# An antibody Fv at the C-terminal helix of the 13 kDa ribonucleoprotein-associated protein

The starting design was an antibody Fv modelled against the eukaryotic 13 kDa ribonucleoprotein-associated protein, where it straddled the C-terminal helix and the adjoining surface.

Starting design: VH: QVQLVQSGAEVKKPGSSVKVSCKASGGSFNYDHISWVRQAPGQGLEYLGWIVPEFDMKKYNEKFKGRVTITADKSTSTAYMELSSLRSEDTAVYYCARVKRLKKPGDVDIYWGQGTMVTVSS VL: DVVMTQSPLSLPVTLGQPASISCRSSQSVLYLFRKPFFYWFQQRPGQSPRRLIYKISTRASGVPDRFSGSGSGTDFTLKISRVEAEDVGVYYCMQLLQGPFTFGQGTKLEIK

Target: MSAPNPKAFPLADANLTNQILDLVQQAGQYKQLKKGANEATKTLNRGIAEFIVLTADTEPIEILLHLPLLCEDKNVPYVFVPSKTALGRACDVTRPVIACSVTTNEARELQSQIETIKRKIETLLI

Co-folded model of the target and the binder:
């Protein structure tokens, strides 16, 4: 990938991408993960989304762009990572995943990690 | 009022390094972008890079080819910009700027330091 | 890199008359067609830059209402309705959508 799609804003760098993908994998283990753009949309409308992960190599990227708008309306952080294949692997599936939602869970040990990632994403959304 | 106070003017020889400090007061600096911008005499503004101190997240303008290093000390609310292998072309006023995110994305305040003159001469 | 191009680079203006400064970006600075990452700064002689206009058209606190901004994704205008002596300085546009953040060349406003 020589140049990222300028519509994939904000884009996580390599280090932050690894942290996001690790947290996504853990969120799947704790049943705090919804996979796919339609499922992510539902979590936003239901008010259970902590943050949304999108992929910069989705073509056409326009199929994702309602999610950033909805996130802004709901005041939910969102971020693009470079690879839908890598996101799919973090979601523990063999197919690419173009978007996912890390969701709320009562009193679980991921909450500190989720809050840290949310704060990092928020520094990118200037 | 948010204030950015920079270190004083410096005169340097070619080939040496300079480290300019930028101390913030009046609130949390740790989650803001602290950006560095320079202005050569009679020239426009040129971006050097930024840091978000809390996470040590950084990005540099590639034009400077690894000569610039940006760091921060969270305990003193001070950011630093170091430029190595100085040349006469690096003579400029160096500014720090604090980019404070407001509540909504795209809604930011930008505050500039007073500037630090760095003169590179033999 | 997003190139920001200002016009004119030098702008002599008679006191009390209007002034207009243009800035064109090489790419749109609108995220999702609605989020303007575009700013105007004023730098008075011997001073650091100060913010004038953010989000294309919103005046920063303390900026007189004789300053206004307008524009769209690639074409932007700063207007001063009545130039005063304190308006002397260099005016810069800037984008911060895409790194590296980039500035126009500056427009030097002078009284004459």
């Amino acid at each position: 990938m020589s140049a990222p799609n300028p519509k994939a804003f904000p884009l996580a760098d390599a280090n932050l991408t690894n942290q996001i993908l690790d947290l996504v994998q853990q969120a799947g283990q704790y049943k705090q993960l919804k996979k796919g753009a339609n499922e992510a949309t539902k979590t936003l409308n239901r008010g259970i989304a902590e943050f949304i992960v999108l992929t910069a190599d989705t073509e056409p990227i326009e199929i994702l762009l309602h999610l950033p708008l909805l996130c802004e309306d709901k005041n939910v952080p969102y971020v693009f990572v470079p690879s839908k294949t890598a996101l799919g692997r973090a979601c523990d599936v063999t197919r690419p995943v173009i978007a996912c939602s890390v969701t709320t869970n009562e009193a679980r040990e991921l909450q500190s990690q989720i809050e840290t990632i949310k704060r990092k994403i928020e520094t990118l959304l200037i | 009022q948010v204030q950015l106070v920079q270190s004083g003017a410096e005169v340097k020889k070619p080939g040496s390094s300079v480290k300019v400090s930028c101390k913030a007061s009046g609130g949390s600096f740790n989650y803001d972008h602290i950006s560095w911008v320079r202005q050569a005499p009679g020239q426009g503004l040129e971006y050097l890079g930024w840091i978000v101190p809390e996470f040590d997240m950084k990005k540099y303008n590639e034009k400077f080819k690894g000569r610039v290093t940006i760091t921060a000390d969270k305990s003193t609310s001070t950011a630093y910009m170091e430029l190595s292998s100085l040349r006469s072309e690096d003579t400029a006023v160096y500014y720090c700027a604090r980019v404070k995110r407001l509540k909504k994305p795209g809604d930011v305040d930008i505050y500039w330091g007073q500037g630090t003159m760095v003169t590179v001469s033999s | 890199d997003v190139v920001m191009t200002q016009s004119p680079l030098s702008l002599p203006v008679t006191l009390g008359q209007p002034a207009s400064i243009s800035c064109r970006s090489s790419q749109s600075v609108l995220y999702l067609f609605r989020k303007p990452f575009f700013y105007w700064f004023q730098q008075r002689p011997g001073q650091s830059p100060r913010r004038l206009i953010y989000k294309i058209s919103t005046r920063a606190s303390g900026v007189p209402d004789r300053f206004s901004g307008s524009g769209s994704g690639t074409d932007f205008t700063l207007k001063i309705s009545r130039v005063e002596a304190e308006d002397v300085g260099v005016y810069y546009c800037m984008q911060l959508l895409q790194g590296p953040f980039t500035f126009g060349q500056g427009t030097k406003l002078e009284i004459k």

The prefixes H: and L: mark the binder's heavy and light chains, each numbered sequentially, and target residues carry no prefix. All structures were predicted, and changes in binding were computed from them rather than measured.

The heavy chain lay along the helix from Arg119 to Leu124. H:His33, H:Val108, L:Phe37 and L:Leu96 surrounded the terminal Ile126, while the light chain's first binding loop, CDR-L1, covered Phe9, Pro68, Leu69, Glu72 and Tyr78.

## The helix and the Phe9 surface

In round 1, H:methionine 57 to leucine (CDR-H2) and H:arginine 101 to isoleucine (CDR-H3) produced a large predicted loss. The methionine had rested against Lys120 and Leu124, and the arginine had hydrogen-bonded to the backbone of Glu122 and Leu125. An isoleucine side chain cannot make such bonds, but the variant could not be placed reliably, and neither substitution was tested alone.

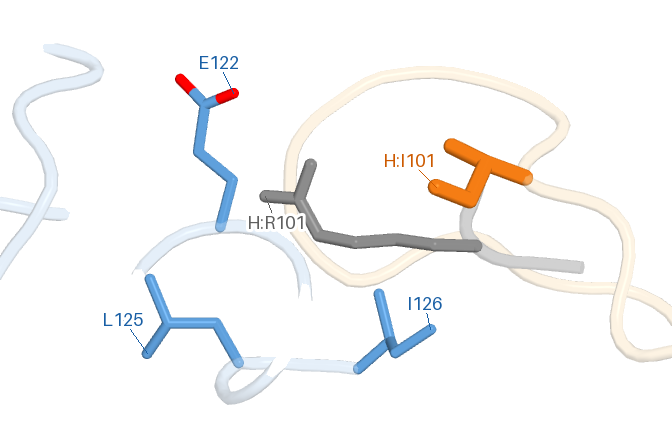
H:arginine 101 to isoleucine, with the old side chain in gray, the new one in orange, and target residues Glu122, Leu125 and Ile126 in blue. Only one of the repeated predictions is pictured each time, with dashes for its possible hydrogen bonds; the text follows the consensus of the predictions, so the two can differ.

Round 2 changed L:tyrosine 31 to aspartate in CDR-L1, and predicted affinity decreased. The tyrosine had packed against Phe9 and Tyr78, hydrogen-bonding to Tyr78 and the Phe9 backbone. No dependable pose emerged for the variant, although a short, charged side chain was plausibly a poor match for this aromatic surface.

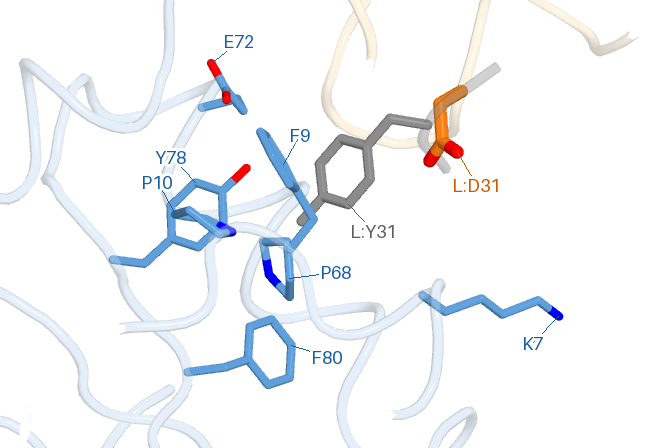
L:tyrosine 31 to aspartate, shown with Phe9, Glu72 and Tyr78.

## CDR-H3 and the Asn75 loop

Round 3 combined H:proline 105 to isoleucine (CDR-H3) with L:valine 29 to isoleucine (CDR-L1) for a predicted gain, and both were carried forward. The proline had packed only against Leu125, whereas H:Ile105 also reached Asn75 and Val76. Its backbone and that of H:Lys103 both hydrogen-bonded to Asn75. Replacing proline frees a backbone amide and relaxes the loop, which may have allowed this fit. The light-chain position made no consistent contact before or after, so its share was unclear. Elsewhere, L:Tyr31 left Tyr78 and H:Arg101 lost its bond to Glu122.

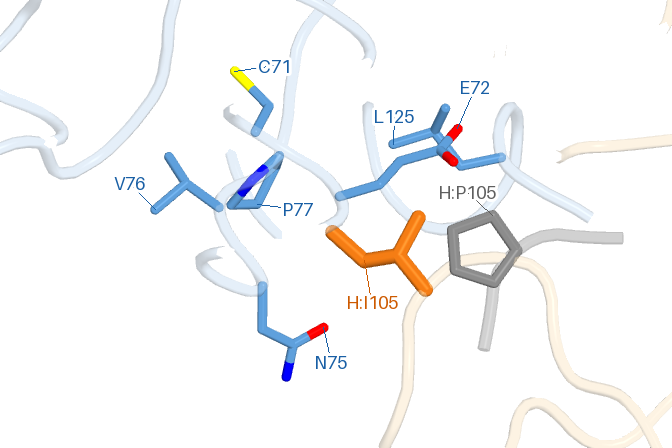
H:proline 105 to isoleucine, shown with Asn75, Val76 and Leu125.

## The CDR-H2 and CDR-L1 flanks

In round 4, H:phenylalanine 55 to arginine (CDR-H2) with L:phenylalanine 33 to isoleucine (CDR-L1) was strongly disfavored by the calculation. H:Phe55 had lain against Arg119 and Lys120, and L:Phe33 against Leu65. A ring can cover the hydrocarbon stems of basic residues, whereas arginine might be repelled by their charges. Without a reliable pose or separate variants, this explanation remained tentative.

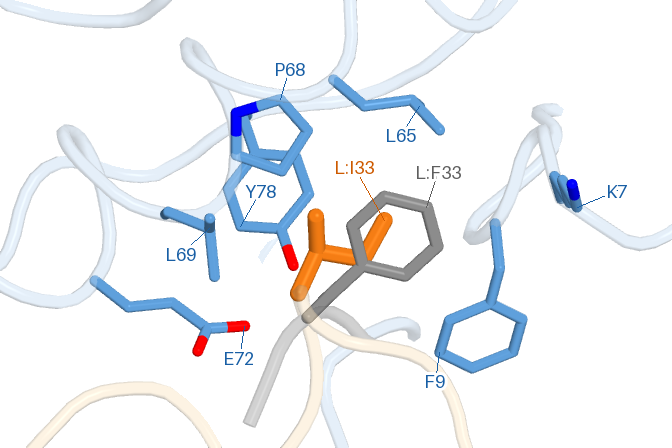
L:phenylalanine 33 to isoleucine, shown with Lys7, Phe9 and Leu65.

Round 5, L:lysine 35 to glycine in CDR-L1, was predicted to be neutral and was not kept. The lysine had begun with a salt bridge to Glu72 but only grazed it in the best design so far. Glycine made no lasting contact, so apparently little was given up.

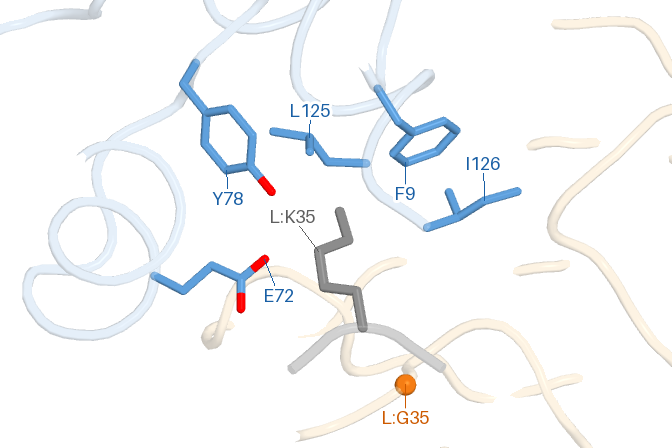
L:lysine 35 to glycine, shown with Phe9, Glu72 and Tyr78.

H:lysine 104 to serine (CDR-H3) and L:phenylalanine 33 to histidine left predicted affinity essentially unchanged in round 6, and neither was retained. Serine, like lysine, only brushed Asn75. The histidine gave up the Leu65 contact while H:Ile105 gained one with Glu72, perhaps an even exchange.

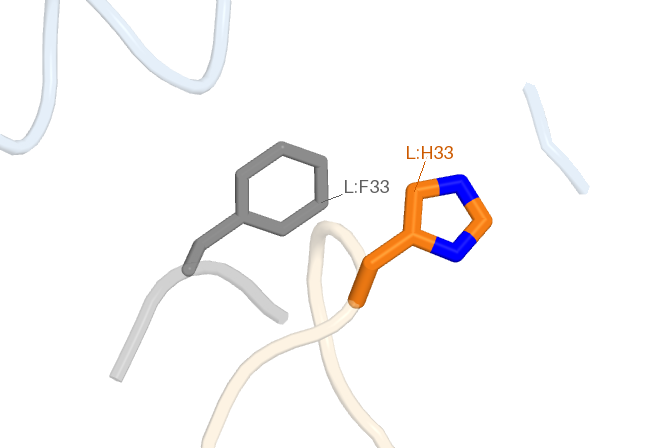
L:phenylalanine 33 to histidine, with the old binder laid onto the new pose and no target residue near enough to draw.

## Between Glu72 and the C-terminus

Round 7 paired H:glycine 106 to arginine (CDR-H3) with L:phenylalanine 37 to arginine (CDR-L1); the calculation showed no preference, and the pair was set aside. The glycine had skimmed Leu125 and Ile126, whereas H:Arg106 formed a salt bridge with Glu72 and a hydrogen bond to the Leu125 backbone. L:Arg37 lost the ring's contact with Phe9, stayed against Ile126 and bonded to the backbone of Leu125 and Ile126. H:Ile105 exchanged Val76 for Glu72. The added polar contacts thus brought no net predicted benefit.

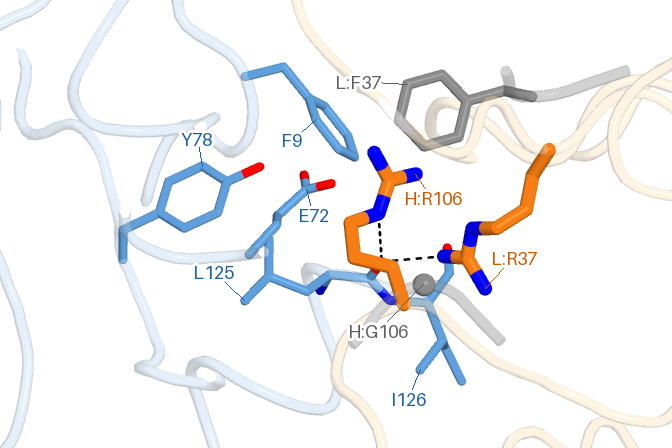
H:glycine 106 to arginine and L:phenylalanine 37 to arginine, shown with Glu72, Leu125 and Ile126.

In round 8, L:phenylalanine 37 to arginine alone was predicted to be beneficial and joined the best design so far. This time L:Arg37 made the Glu72 salt bridge itself, while packing against Ile126 and bonding to its backbone. H:Val99 reached Ile126, H:Ile105 reached Glu72, and L:Arg34 replaced L:Leu97 against Phe9. Comparison with round 7 suggested that H:Arg106 had cancelled the benefit, possibly because the two arginines competed for one carboxylate.

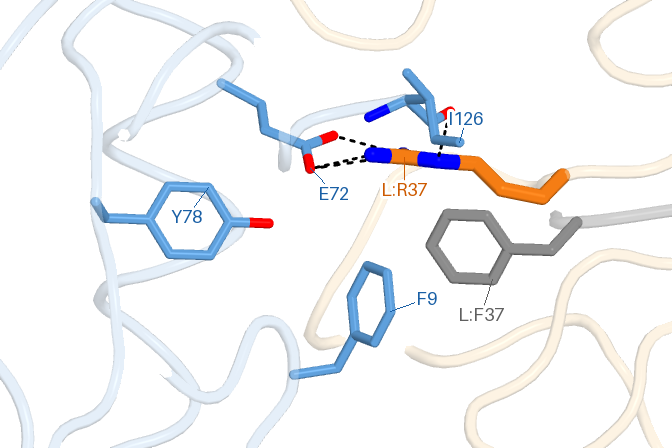
L:phenylalanine 37 to arginine, shown with Phe9, Glu72, Tyr78 and Ile126.

## CDR-H3 at Glu122

Round 9 introduced H:arginine 101 to glutamine and L:tyrosine 39 to arginine (CDR-L1), which were predicted to be neutral together and were dropped. H:Arg101 had packed against Glu122, Thr123 and Ile126, whereas glutamine made only glancing contacts. L:Arg39 lost the tyrosine's faint touch on Ile126. The contacts did not explain why this thinner interface was tolerated.

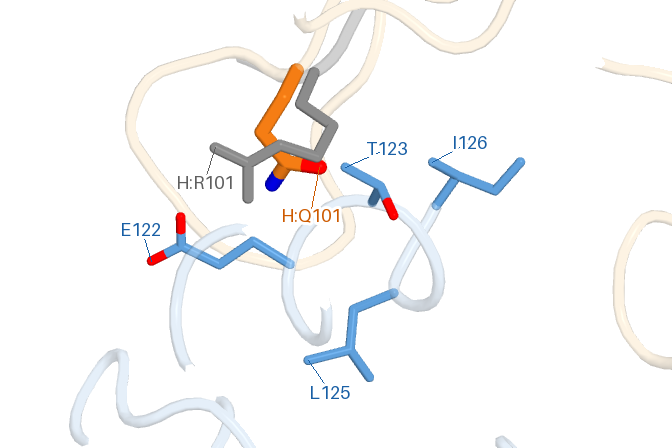
H:arginine 101 to glutamine, shown with Glu122, Thr123, Leu125 and Ile126.

With H:arginine 101 to lysine and L:proline 100 to alanine (CDR-L3) in round 10, predicted affinity increased, and both were kept. Lysine preserved the packing on Glu122 and Ile126, holding a positive charge near the glutamate. Neither proline nor alanine contacted the target steadily. The pose shifted: H:His33 settled against Thr123, L:Arg34 met Glu72 and L:Arg37 bonded to the Leu125 backbone, while H:Phe55, H:Met57 and H:Ile105 each lost some packing. The gain may have come from this reseating, which either substitution could have caused.

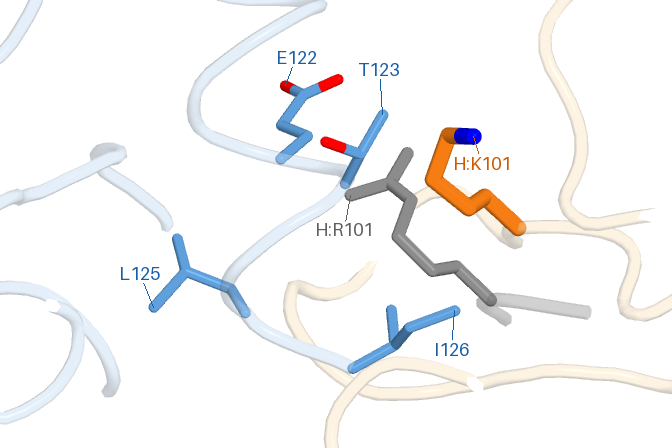
H:arginine 101 to lysine, shown with Glu122, Thr123, Leu125 and Ile126.

## CDR-L1 and the surrounding loops

Round 11 changed L:leucine 32 to glycine and L:lysine 35 to arginine, both in CDR-L1, with neither a predicted gain nor a loss, so the design stayed as it was. Neither original residue was steadily engaged by then. Their replacements merely grazed Phe9 and Glu72, respectively.

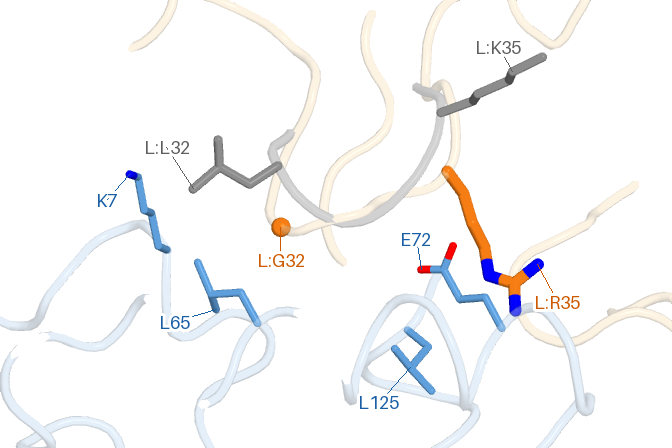
L:leucine 32 to glycine and L:lysine 35 to arginine, shown with Lys7, Leu65, Glu72 and Leu125.

In round 12, H:glycine 106 to phenylalanine with L:leucine 97 to tryptophan (CDR-L3) was predicted to be neutral and was not adopted. Where glycine had hardly reached Leu125, the ring lay against Cys71, Glu72, Asn75, Val76, Tyr78 and Leu125. Tryptophan simply took over the leucine's contact with Phe9. However, H:Ile105 lost Leu125 and L:Gln98 lost a hydrogen bond to the Leu124 backbone, which may have offset the new packing.

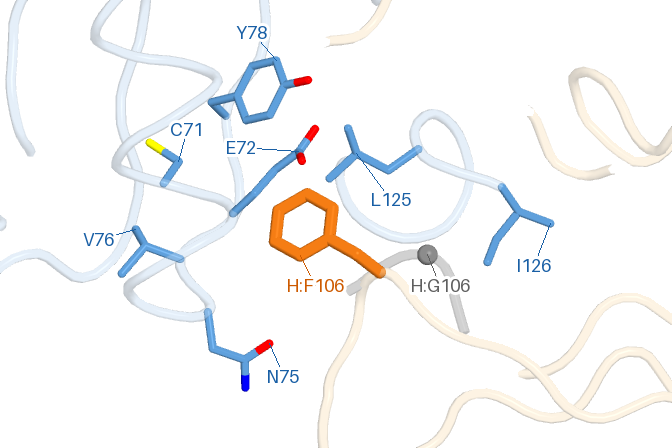
H:glycine 106 to phenylalanine, shown with Cys71, Glu72, Val76, Tyr78 and Leu125.

H:tyrosine 31 to glutamine (CDR-H1) and L:leucine 32 to glutamine, in round 13, were neither favored nor disfavored by the calculation and were discarded. The tyrosine's packing on Arg119 dwindled to a light touch, but H:Glu54 formed a possibly compensating salt bridge with that arginine. L:Gln32 stayed disengaged, and the contacts of L:Arg34 with Glu72 and L:Gln98 with Leu124 lapsed.

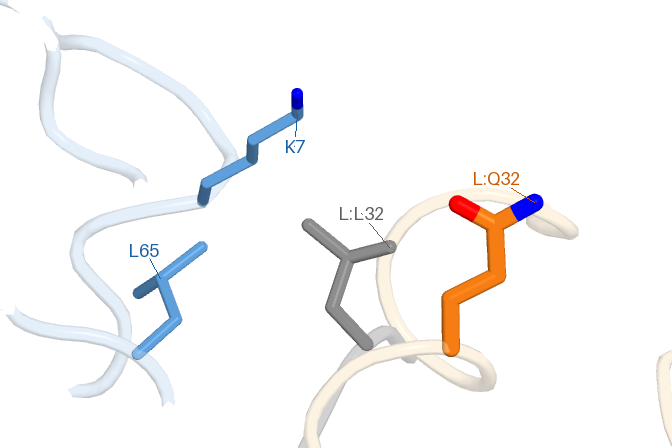
L:leucine 32 to glutamine, shown with Lys7 and Leu65.

Round 14 brought H:lysine 103 to isoleucine (CDR-H3) and L:phenylalanine 33 to histidine; predicted affinity held level, and neither was kept. The heavy-chain hydrogen bond to Asn75 survived, as expected for one made through the backbone. Histidine traded Lys7 and Leu65 for Pro68, Leu69, Tyr78 and a bond to the Phe9 backbone, apparently a comparable arrangement.

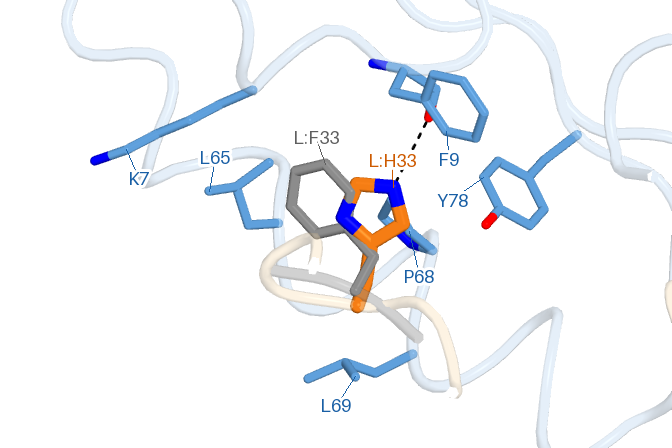
L:phenylalanine 33 to histidine, shown with Phe9, Pro68, Leu69 and Tyr78.

## CDR-L3 and its neighboring loops

In round 15, L:glycine 99 to valine in CDR-L3 was predicted to be deleterious. Glycine had only skirted Ile126, whereas valine packed against it and formed a hydrogen bond between their backbones. L:Gln98 lost its bond to Leu124, but that had also happened in neutral rounds, so the contacts did not account for the result. A branched residue may have strained a turn suited to glycine.

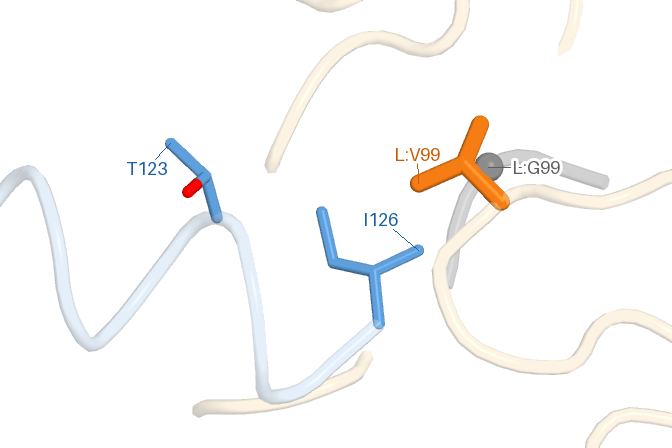
L:glycine 99 to valine, shown with Thr123 and Ile126.

Round 16, L:leucine 32 to histidine, gave no appreciable predicted change and was not carried forward. Unlike the disengaged leucine, histidine lay against Lys7, Phe9, Leu65 and Pro68 and bonded to the Lys7 backbone. L:Arg34 moved from Glu72 to a salt bridge with Asp73. The cost of burying a polar ring may have balanced these additions.

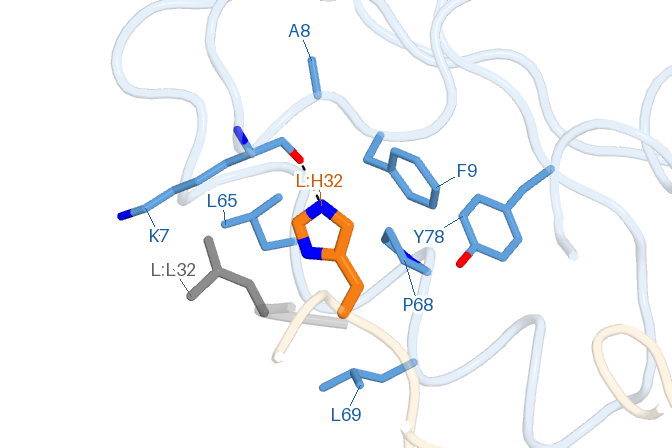
L:leucine 32 to histidine, shown with Lys7, Phe9, Leu65 and Pro68.

In round 17, H:leucine 102 to arginine (CDR-H3) with L:phenylalanine 101 to tryptophan (CDR-L3) was favored by the calculation, and both were retained. Neither position held a consistent target contact before or after, so the effect was presumably indirect and could not be assigned to either one. H:Met57 regained Lys120 and Leu124, and H:Ile105 regained Glu72. Meanwhile, H:Lys101 left Ile126, and L:Gln98 lost its Phe9 packing and Leu124 hydrogen bond.

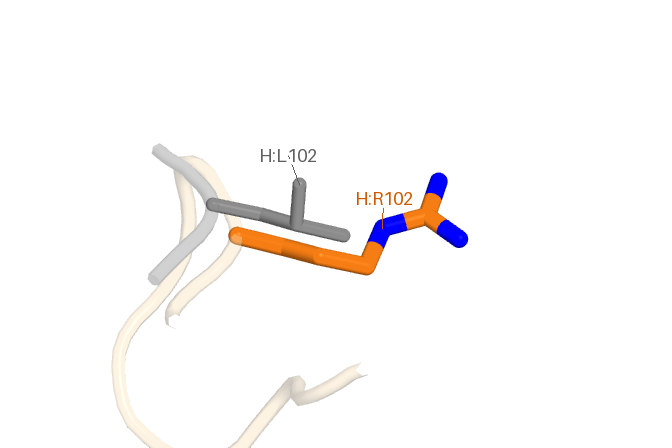
H:leucine 102 to arginine, with no target residue near enough to draw.

## The whole interface

The round 17 design was the best overall, with a confidently modelled interface and a large predicted gain over the start. It carried H:Lys101, H:Arg102, H:Ile105, L:Ile29, L:Arg37, L:Ala100 and L:Trp101.

Final design: VH: QVQLVQSGAEVKKPGSSVKVSCKASGGSFNYDHISWVRQAPGQGLEYLGWIVPEFDMKKYNEKFKGRVTITADKSTSTAYMELSSLRSEDTAVYYCARVKKRKKIGDVDIYWGQGTMVTVSS VL: DVVMTQSPLSLPVTLGQPASISCRSSQSILYLFRKPRFYWFQQRPGQSPRRLIYKISTRASGVPDRFSGSGSGTDFTLKISRVEAEDVGVYYCMQLLQGAWTFGQGTKLEIK

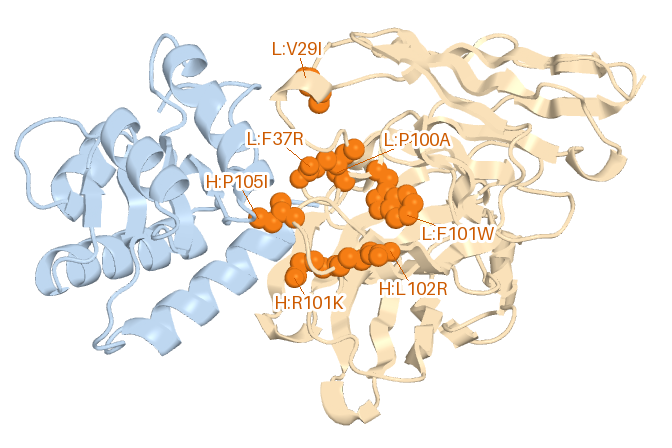
The whole final complex, with the target in pale blue, the binder in pale orange, and side chains that differ from the start as orange spheres.

The predictions favored a binder that combined nonpolar packing at the target's C-terminus with hydrogen bonds to its exposed backbone. H:His33, H:Val99, H:Val108 and L:Leu96 enclosed Ile126, while L:Gln98 and L:Gly99 bonded to its main chain. Aromatic and hydrophobic side chains (H:Tyr31, H:Val52, H:Phe55 and H:Met57) covered the helix, and L:Phe33 and L:Leu97 covered Phe9.

The clearest single preference was for L:Arg37, whose long, positive side chain linked Glu72 to the terminal backbone. Favored designs also placed the hydrophobic H:Ile105 between the Asn75 loop and Leu125, and the positive H:Lys101 beside Glu122, although each arrived with a second substitution. L:Arg34 supplied a further salt bridge, to Asp73.

The calculations argued against aspartate in place of L:Tyr31, valine in place of L:Gly99, and a second arginine at H:Gly106 alongside L:Arg37. Less certainly, because they were tested only in pairs, they also argued against a positive charge at H:Phe55 and a nonpolar residue at H:Lys101. Extra contacts from the positions of L:Leu32, L:Phe33 and H:Gly106 brought no predicted gain in the variants tried, so a new contact was best judged together with what it displaced.